# Designing a binder against an ArsR-type HTH domain

The target is an HTH arsR-type domain-containing protein from Bacillota. ArsR-type proteins are best known as DNA-binding transcriptional repressors. The binder is an 86-residue minibinder. All structures on this page, and all changes in binding, come from computation; none has been measured.

Target sequence: MPKNETIDHEALIKSVSAALPPEETIDLMTNMLKTFGDKTRAKILYALFESELRVLDIASILNMSQSSVSHQLRALKEAKLVKNRKVGKEVIYSLADEHIIRIFRLVLEHVTESNYLK

Starting binder: HLSKAARRVLGAQSYLFGLADYIAFNYVEDEEDEKIIDKLEDFLEKVEDKLDADAAADGDDDDEEYDELYDRLDDAEDFLDRRFFQ

Structure prediction before any mutation:
Amino acid sequence: MPKNETIDHEALIKSVSAALPPEETIDLMTNMLKTFGDKTRAKILYALFESELRVLDIASILNMSQSSVSHQLRALKEAKLVKNRKVGKEVIYSLADEHIIRIFRLVLEHVTESNYLK
Amino acid sequence: HLSKAARRVLGAQSYLFGLADYIAFNYVEDEEDEKIIDKLEDFLEKVEDKLDADAAADGDDDDEEYDELYDRLDDAEDFLDRRFFQ
Repeated sequence: MPKNETIDHEALIKSVSAALPPEETIDLMTNMLKTFGDKTRAKILYALFESELRVLDIASILNMSQSSVSHQLRALKEAKLVKNRKVGKEVIYSLADEHIIRIFRLVLEHVTESNYLK
Repeated sequence: HLSKAARRVLGAQSYLFGLADYIAFNYVEDEEDEKIIDKLEDFLEKVEDKLDADAAADGDDDDEEYDELYDRLDDAEDFLDRRFFQ
């Protein structure tokens, strides 16, 4: 005798509730997203997505002062979104790692394709 | 509209802003080191204020003054190299 299956919303609610991440994980996720959400920082991240750059280069590209760029880069570096390295008489900034590059690429794809272009 | 001397200072300033951040993250261990980096950044901001003022003005840049500033930036670089990289 076949039996019909019915979705139990009470069981579904319990399952989804148990799968929610801890508050600490939620805090880390939201703090990262808030850092991405600043327009000036997003422009810096986009410039670095295209190429490794010096402070002077970023300042010229974004029409900002070098001190303002340096301040923003330090904040981004503290948030682990960018890194720098010293090469001779230059300090060069880039996106921190492959995870940051992939996240930025996906955001760009999402907002420039599909449902946003209709 | 900046002279060649002023543009050379812009390049040195770019390097020193980056170097200050690099040292602050990797090499600063105590309050004295923090003060050194803070003083350097204060100096760089004053140099930037001069560059901004001269770019907005309609007069000629003082190349001798910018050459002296470049020498001071180069001295600061040498000091940082000895203090943090020796």

## The site

The target surface combines helix, strand and loop. Its helices contribute V55, L56, Q66, S67, S70, H71, R74 and K77, and its strands contribute N84, R85, K86, E90, V91 and Y93. R54, S65, G88 and K89 lie in loops. Much of this surface is positively charged, with nonpolar and small polar patches in between.

In the starting model, helix 1 of the binder makes most of the contacts. Helix 2 reaches the target's S65–S67 stretch and R74, while helix 3 covers K86 and K89. Each mutant below is compared with the template, meaning the best design up to that point.

## Helix 1 beside L56 and Q66

On the matter of S14N, predicted binding suffers. In the template, binder S14 sits on helix 1 against target L56. Its side chain hydrogen-bonds to the backbone of L56, and its own backbone hydrogen-bonds to Q66. With N14 the model no longer settles on a trustworthy placement, so there are no new contacts to compare. Asparagine is also polar but larger, so a plausible reason is that this close-fitting spot has little room for it. The template keeps S14.

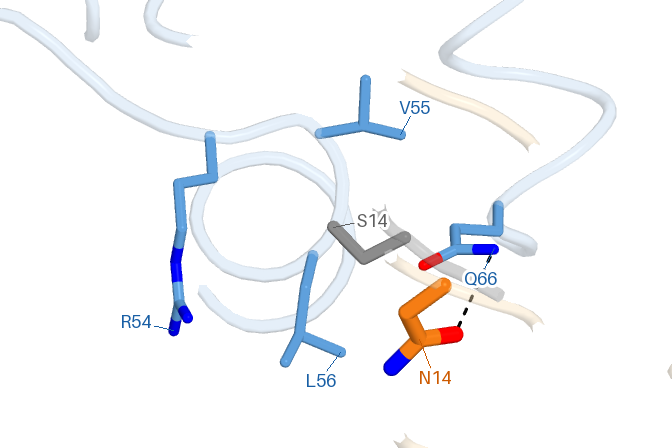
Close-up of S14N, with the old side chain in gray, the new one in orange and target residues R54, V55, L56 and Q66 in blue. The close-ups each come from a single predicted structure, whose polar contacts are dashed; the discussion ignores those that don't recur across predictions.

Entry — Q13L, binder against the target: a predicted improvement on the template. Binder Q13 is the helix 1 neighbor of S14 and lies against target Q66. The leucine only grazes Q66, so the swap gives up direct contact here. Elsewhere, binder E45 on helix 2 picks up a hydrogen bond to target H71. That may contribute, but the contacts at position 13 itself do not explain the gain. L13 is carried forward into the new template.

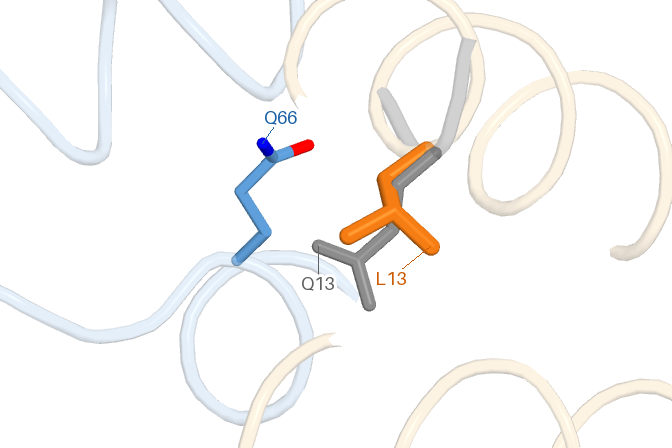
Close-up of Q13L beside target residue Q66.

## K86 under helix 3, and the S65–S67 stretch

F85R appears strongly detrimental to binding in the predictions. Binder F85 is near the end of helix 3, where its aromatic ring rests on target K86. The arginine mutant has no reliably modelled placement. The likely problem is that a charged side chain replaces the nonpolar surface that had been covering K86. F85 stays in the template.

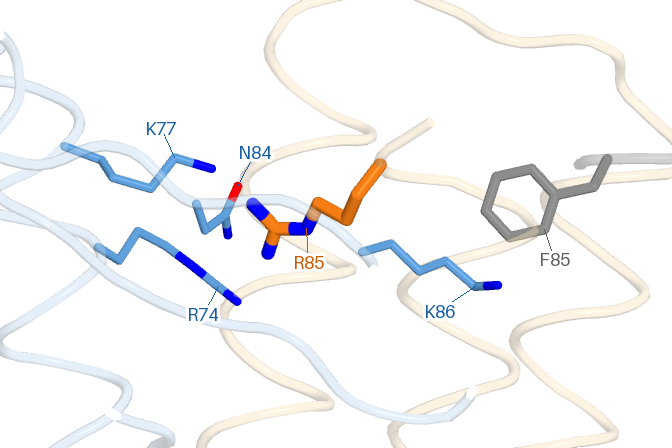
Close-up of F85R, with the mutant laid onto the earlier design's pose and target residues R74, K77, N84 and K86 shown.

Binding with E48L worsens, and the predicted loss is large. Binder E48 is on helix 2, where it lies against target S65 and Q66. Its side chain hydrogen-bonds to the backbone of Q66 and S67 and to the side chain of S67. The leucine mutant yields no dependable pose. Leucine's side chain cannot form hydrogen bonds, so losing that network is the probable cause. The swap is dropped.

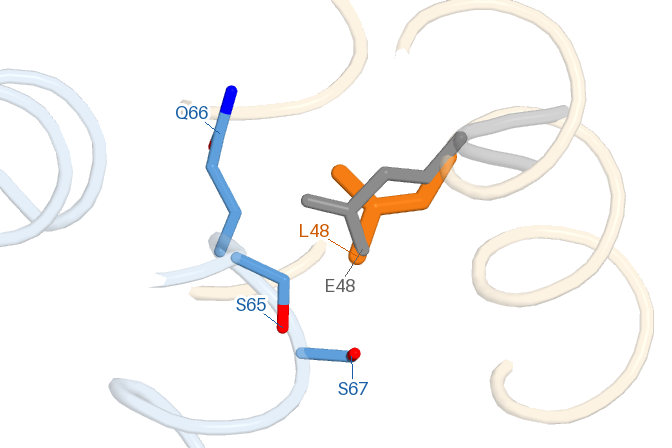
Close-up of E48L, with the mutant laid onto the earlier design's pose and target residues S65, Q66 and S67 shown.

## From the K89–V91 edge to R74

On the matter of Y15H, predicted binding suffers badly. Binder Y15, on helix 1, spreads across target K86, K89, E90 and V91, a run that includes both charged and nonpolar side chains. The histidine mutant is not placed with any confidence. Histidine has a smaller, more polar ring, which probably covers this broad patch less well. Y15 remains.

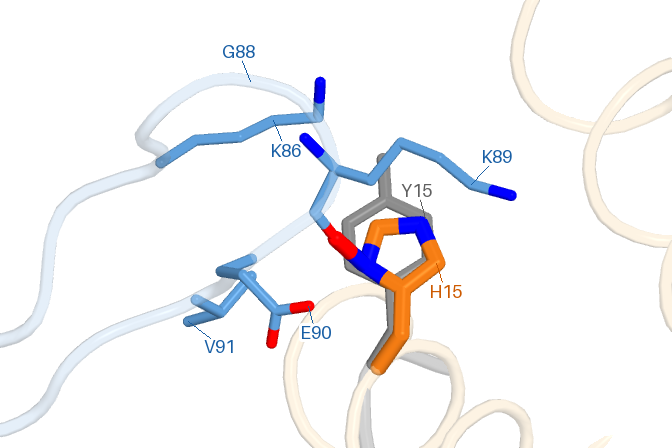
Close-up of Y15H near target residues K86, G88, K89, E90 and V91.

Entry — A24I, binder against the target: a predicted improvement on the template. Binder A24 sits further along helix 1 and has no lasting contact with the target. The larger isoleucine reaches R74, but only lightly. So slight a touch does not really account for the gain, and the contacts offer no fuller explanation. I24 joins L13 in the template.

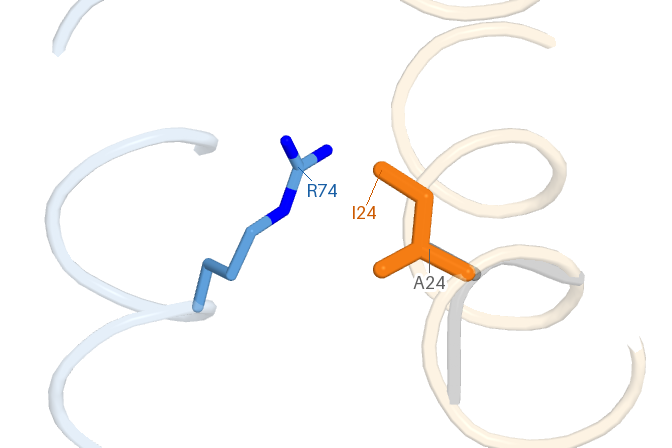
Close-up of A24I beside target residue R74.

## S65–S67 again, then K77

E48K appears strongly detrimental to binding, again by prediction. The glutamate being replaced still lies against target S65 and Q66 and still holds its hydrogen bonds to Q66 and S67. As with the leucine mutant at this position, the model gives no pose worth reading in detail. Lysine is polar, but it carries the opposite charge, so it probably cannot reproduce the glutamate's hydrogen bonds. The template keeps E48.

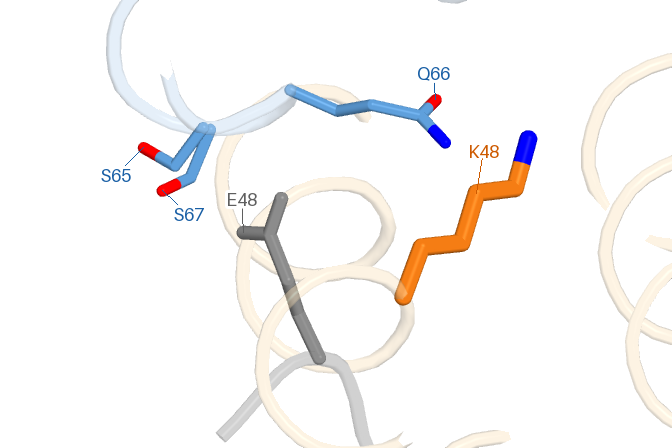
Close-up of E48K, with the mutant laid onto the earlier design's pose and target residues S65, Q66 and S67 shown.

Binding with F25S improves, according to the model. Binder F25 is on helix 1, with its aromatic ring against target K77. The much smaller serine forms a hydrogen bond to K77 instead. A polar partner may suit this charged lysine better than a bulky nonpolar ring does. S25 enters the template alongside L13 and I24.

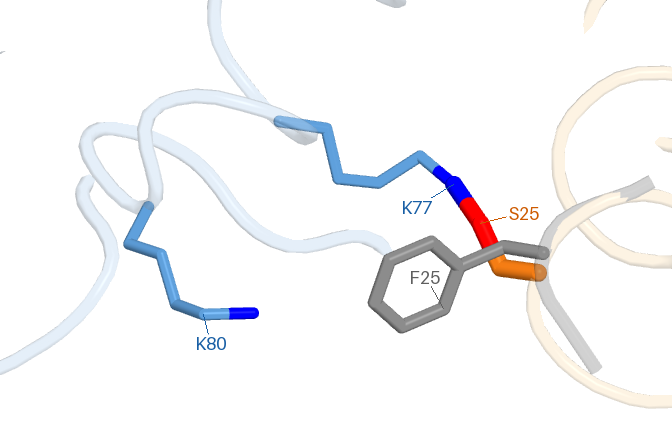
Close-up of F25S near target residues K77 and K80.

## Helix 3 over K86 and K89

On the matter of F85L, predicted binding is unaffected. The phenylalanine on helix 3 rests on target K86, and the leucine does the same. Leucine lacks the aromatic ring but is still nonpolar, which is probably why it can stand in here. With no gain to carry forward, the template keeps F85.

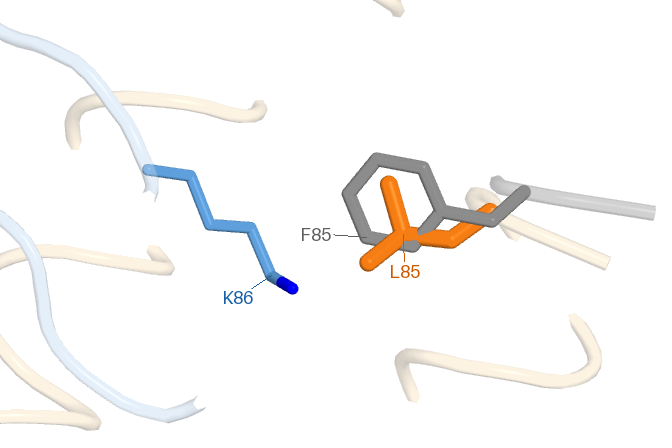
Close-up of F85L beside target residue K86.

Entry — E77D, binder against the target: no predicted change from the template. Binder E77, also on helix 3, forms a salt bridge with target K89 and lies against it. Aspartate keeps the salt bridge but loses the packing, as might be expected of a shorter side chain. Keeping the negative charge is the likely reason the prediction holds. E77 stays.

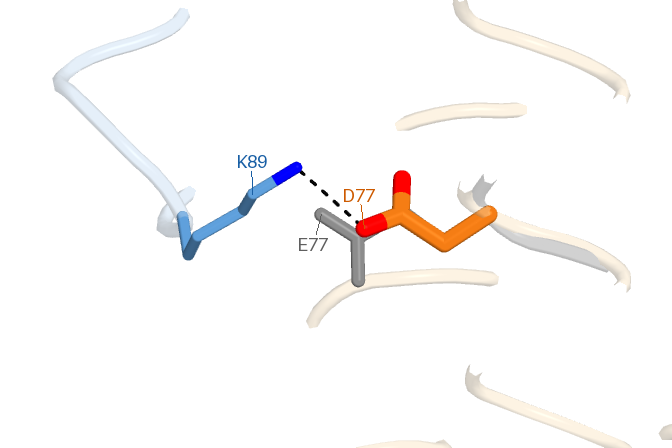
Close-up of E77D beside target residue K89.

## The R54 and L56 corner, with K86 revisited

G11D appears inconsequential for binding in the predictions. Binder G11, near the start of helix 1, makes only a faint contact with target L56. The aspartate forms a salt bridge with target R54, a sensible pairing of opposite charges, and the neighboring binder residue L10 now lies against L56. The contacts look richer, yet they bring no predicted benefit, and nothing in the model says why. The template keeps G11.

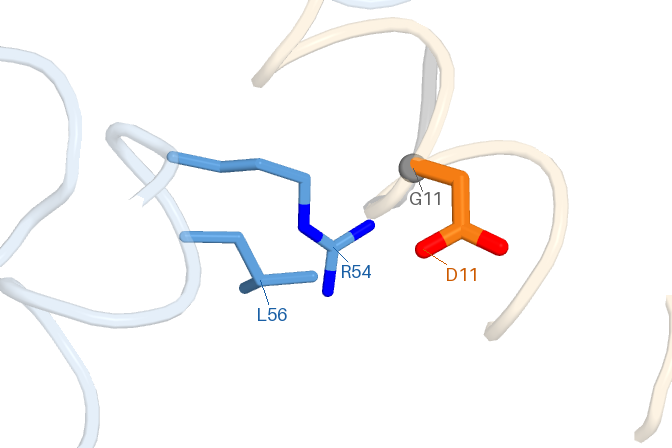
Close-up of G11D near target residues R54 and L56.

Binding with F85D worsens, with a large predicted loss. The phenylalanine's contact with target K86 disappears, and D85 makes no lasting contact with the target. The whole pose also shifts, so the damage cannot be pinned to this one contact. Aspartate's charge is opposite to that of K86, yet it fails much as arginine did, while leucine holds. The simplest inference is that this position needs nonpolar cover more than a charge of either sign. F85 stays.

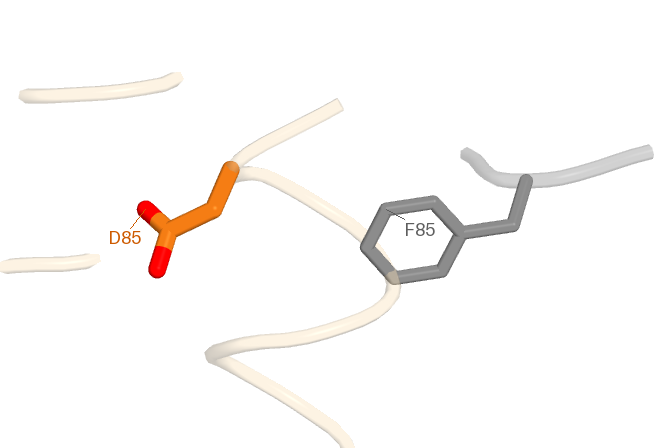
Close-up of F85D, with the old binder laid onto the new pose and no target residue close enough to be drawn.

On the matter of G11F, predicted binding is unaffected. Where the glycine only brushes target L56, the phenylalanine lies firmly against it, one nonpolar side chain on another. As with aspartate here, an added contact brings no computed gain. This position may simply have little influence on binding. G11 is kept.

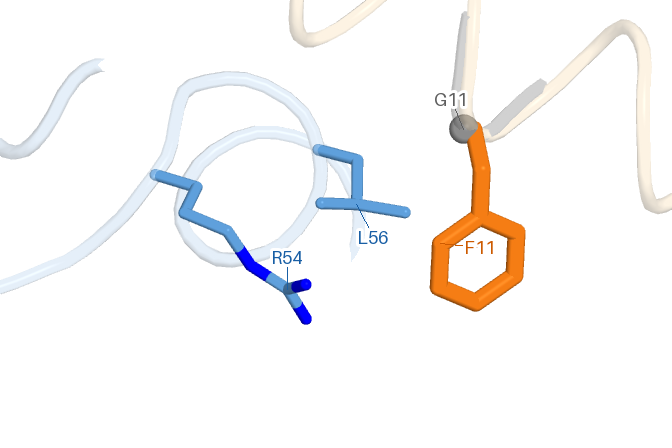
Close-up of G11F near target residues R54 and L56.

Entry — L10I, binder against the target: no predicted change from the template. Binder L10 is on helix 1, and its backbone hydrogen-bonds to target Q66. Isoleucine leaves that bond in place, as expected when the contact does not depend on the side chain. On helix 3, E77 loses its packing against K89, with no visible cost in the prediction. L10 remains.

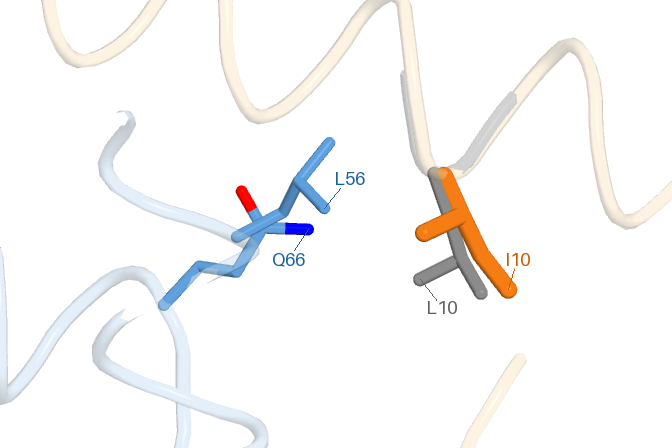
Close-up of L10I near target residues L56 and Q66.

## The middle of helix 1, facing R74 and the strands

D21H appears strongly detrimental to binding, as modelled. Binder D21 forms salt bridges with target R74 and K77 and hydrogen bonds with N84 and Y93, while its backbone hydrogen-bonds to K77. The histidine keeps the Y93 bond and its packing against R74. It also gains contacts with S70, including a hydrogen bond to that residue's backbone. Both salt bridges are gone, however, as are the bonds to N84 and K77. Losing a negative charge between two positive residues is the likely reason for the drop. D21 stays.

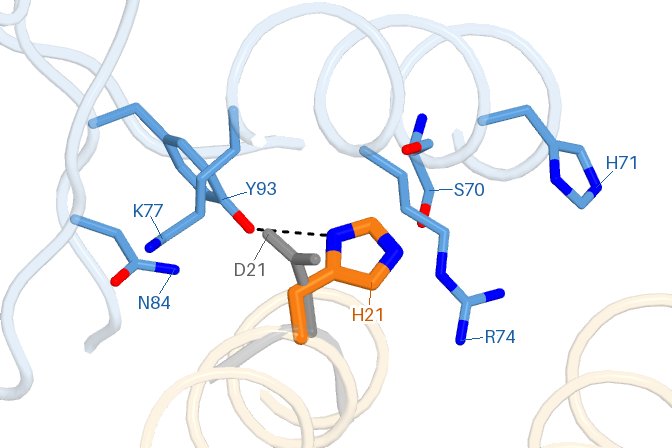
Close-up of D21H near target residues S70, H71, R74, K77, N84 and Y93.

Binding with G18M worsens, and the predicted loss is large. Binder G18 lies where helix 1 passes close to the target, lightly touching V55, N84, V91 and Y93. The methionine mutant has no convincing pose. A long side chain probably does not fit where glycine had none. The template keeps G18.

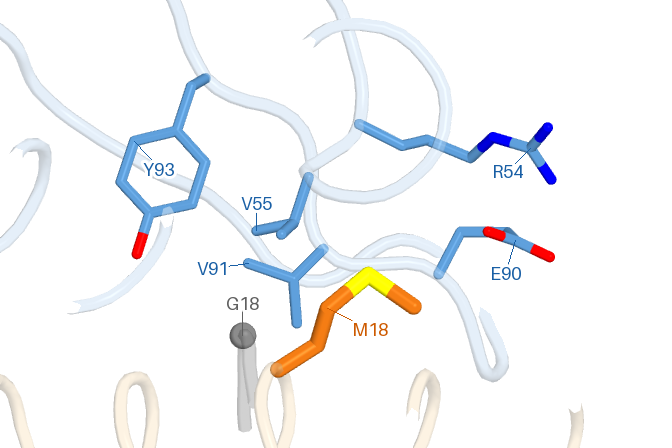
Close-up of G18M near target residues R54, V55, E90, V91 and Y93.

On the matter of A20W, predicted binding suffers severely. Binder A20, on helix 1, only skims target R74, whereas the tryptophan lies fully against it. I24 also gains packing on R74, and E48 on S67. In exchange, binder D21 and E41 both lose their salt bridges with R74, and E77 loses its packing on K89. The bulky ring probably gains surface contact at the expense of better-matched charge pairs. A20 stays.

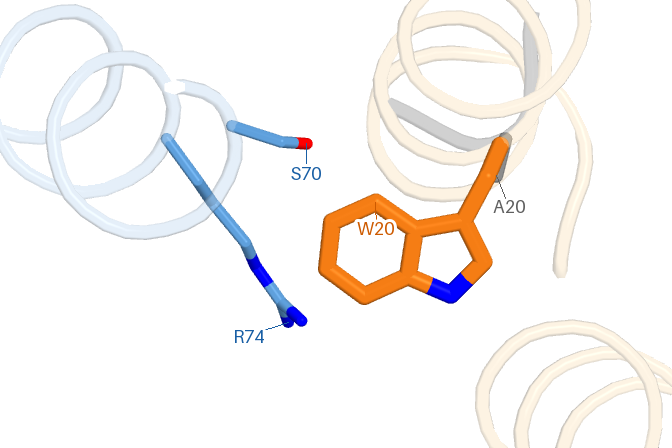
Close-up of A20W near target residues S70 and R74.

## The final design

The overall best is the template carrying Q13L/A24I/F25S. It is predicted to bind far better than the starting design, and its modelled interface is confident.

Final binder: HLSKAARRVLGALSYLFGLADYIISNYVEDEEDEKIIDKLEDFLEKVEDKLDADAAADGDDDDEEYDELYDRLDDAEDFLDRRFFQ

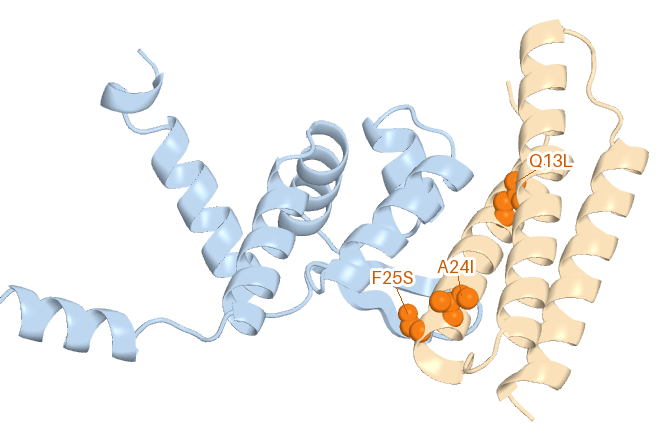
The whole final complex, with the target in pale blue, the binder in pale orange and the side chains that differ from the start as orange spheres.

## What this target wants from a binder

The predictions favor a binder whose helix 1 fits closely and whose acids meet the target's positive charges. D21 is central: it should stay negative, between R74 and K77. E41 supports it at R74. On helix 3, position 77 needs an acid for K89, and either length serves.

Position 48 calls for glutamate, since neither a nonpolar nor a positive replacement holds up against Q66 and S67. Position 85 needs a nonpolar side chain over K86, aromatic or not, and charge of either sign should be avoided there. At position 15, the broad tyrosine is favored over histidine.

Close to the target, small residues are worth protecting: serine at 14, glycine at 18 and alanine at 20. Each of these rests on a single swap, so the size limit is an inference. At position 25, a small polar residue facing K77 is favored over phenylalanine. Leucine at 13 and isoleucine at 24 are favored too, though their contacts do not show why.

Positions 10 and 11 tolerate the swaps tried and offer little predicted return. The broader caution is that added contact alone is a poor guide: G11D and G11F gain it without benefit, and A20W gains it while losing salt bridges.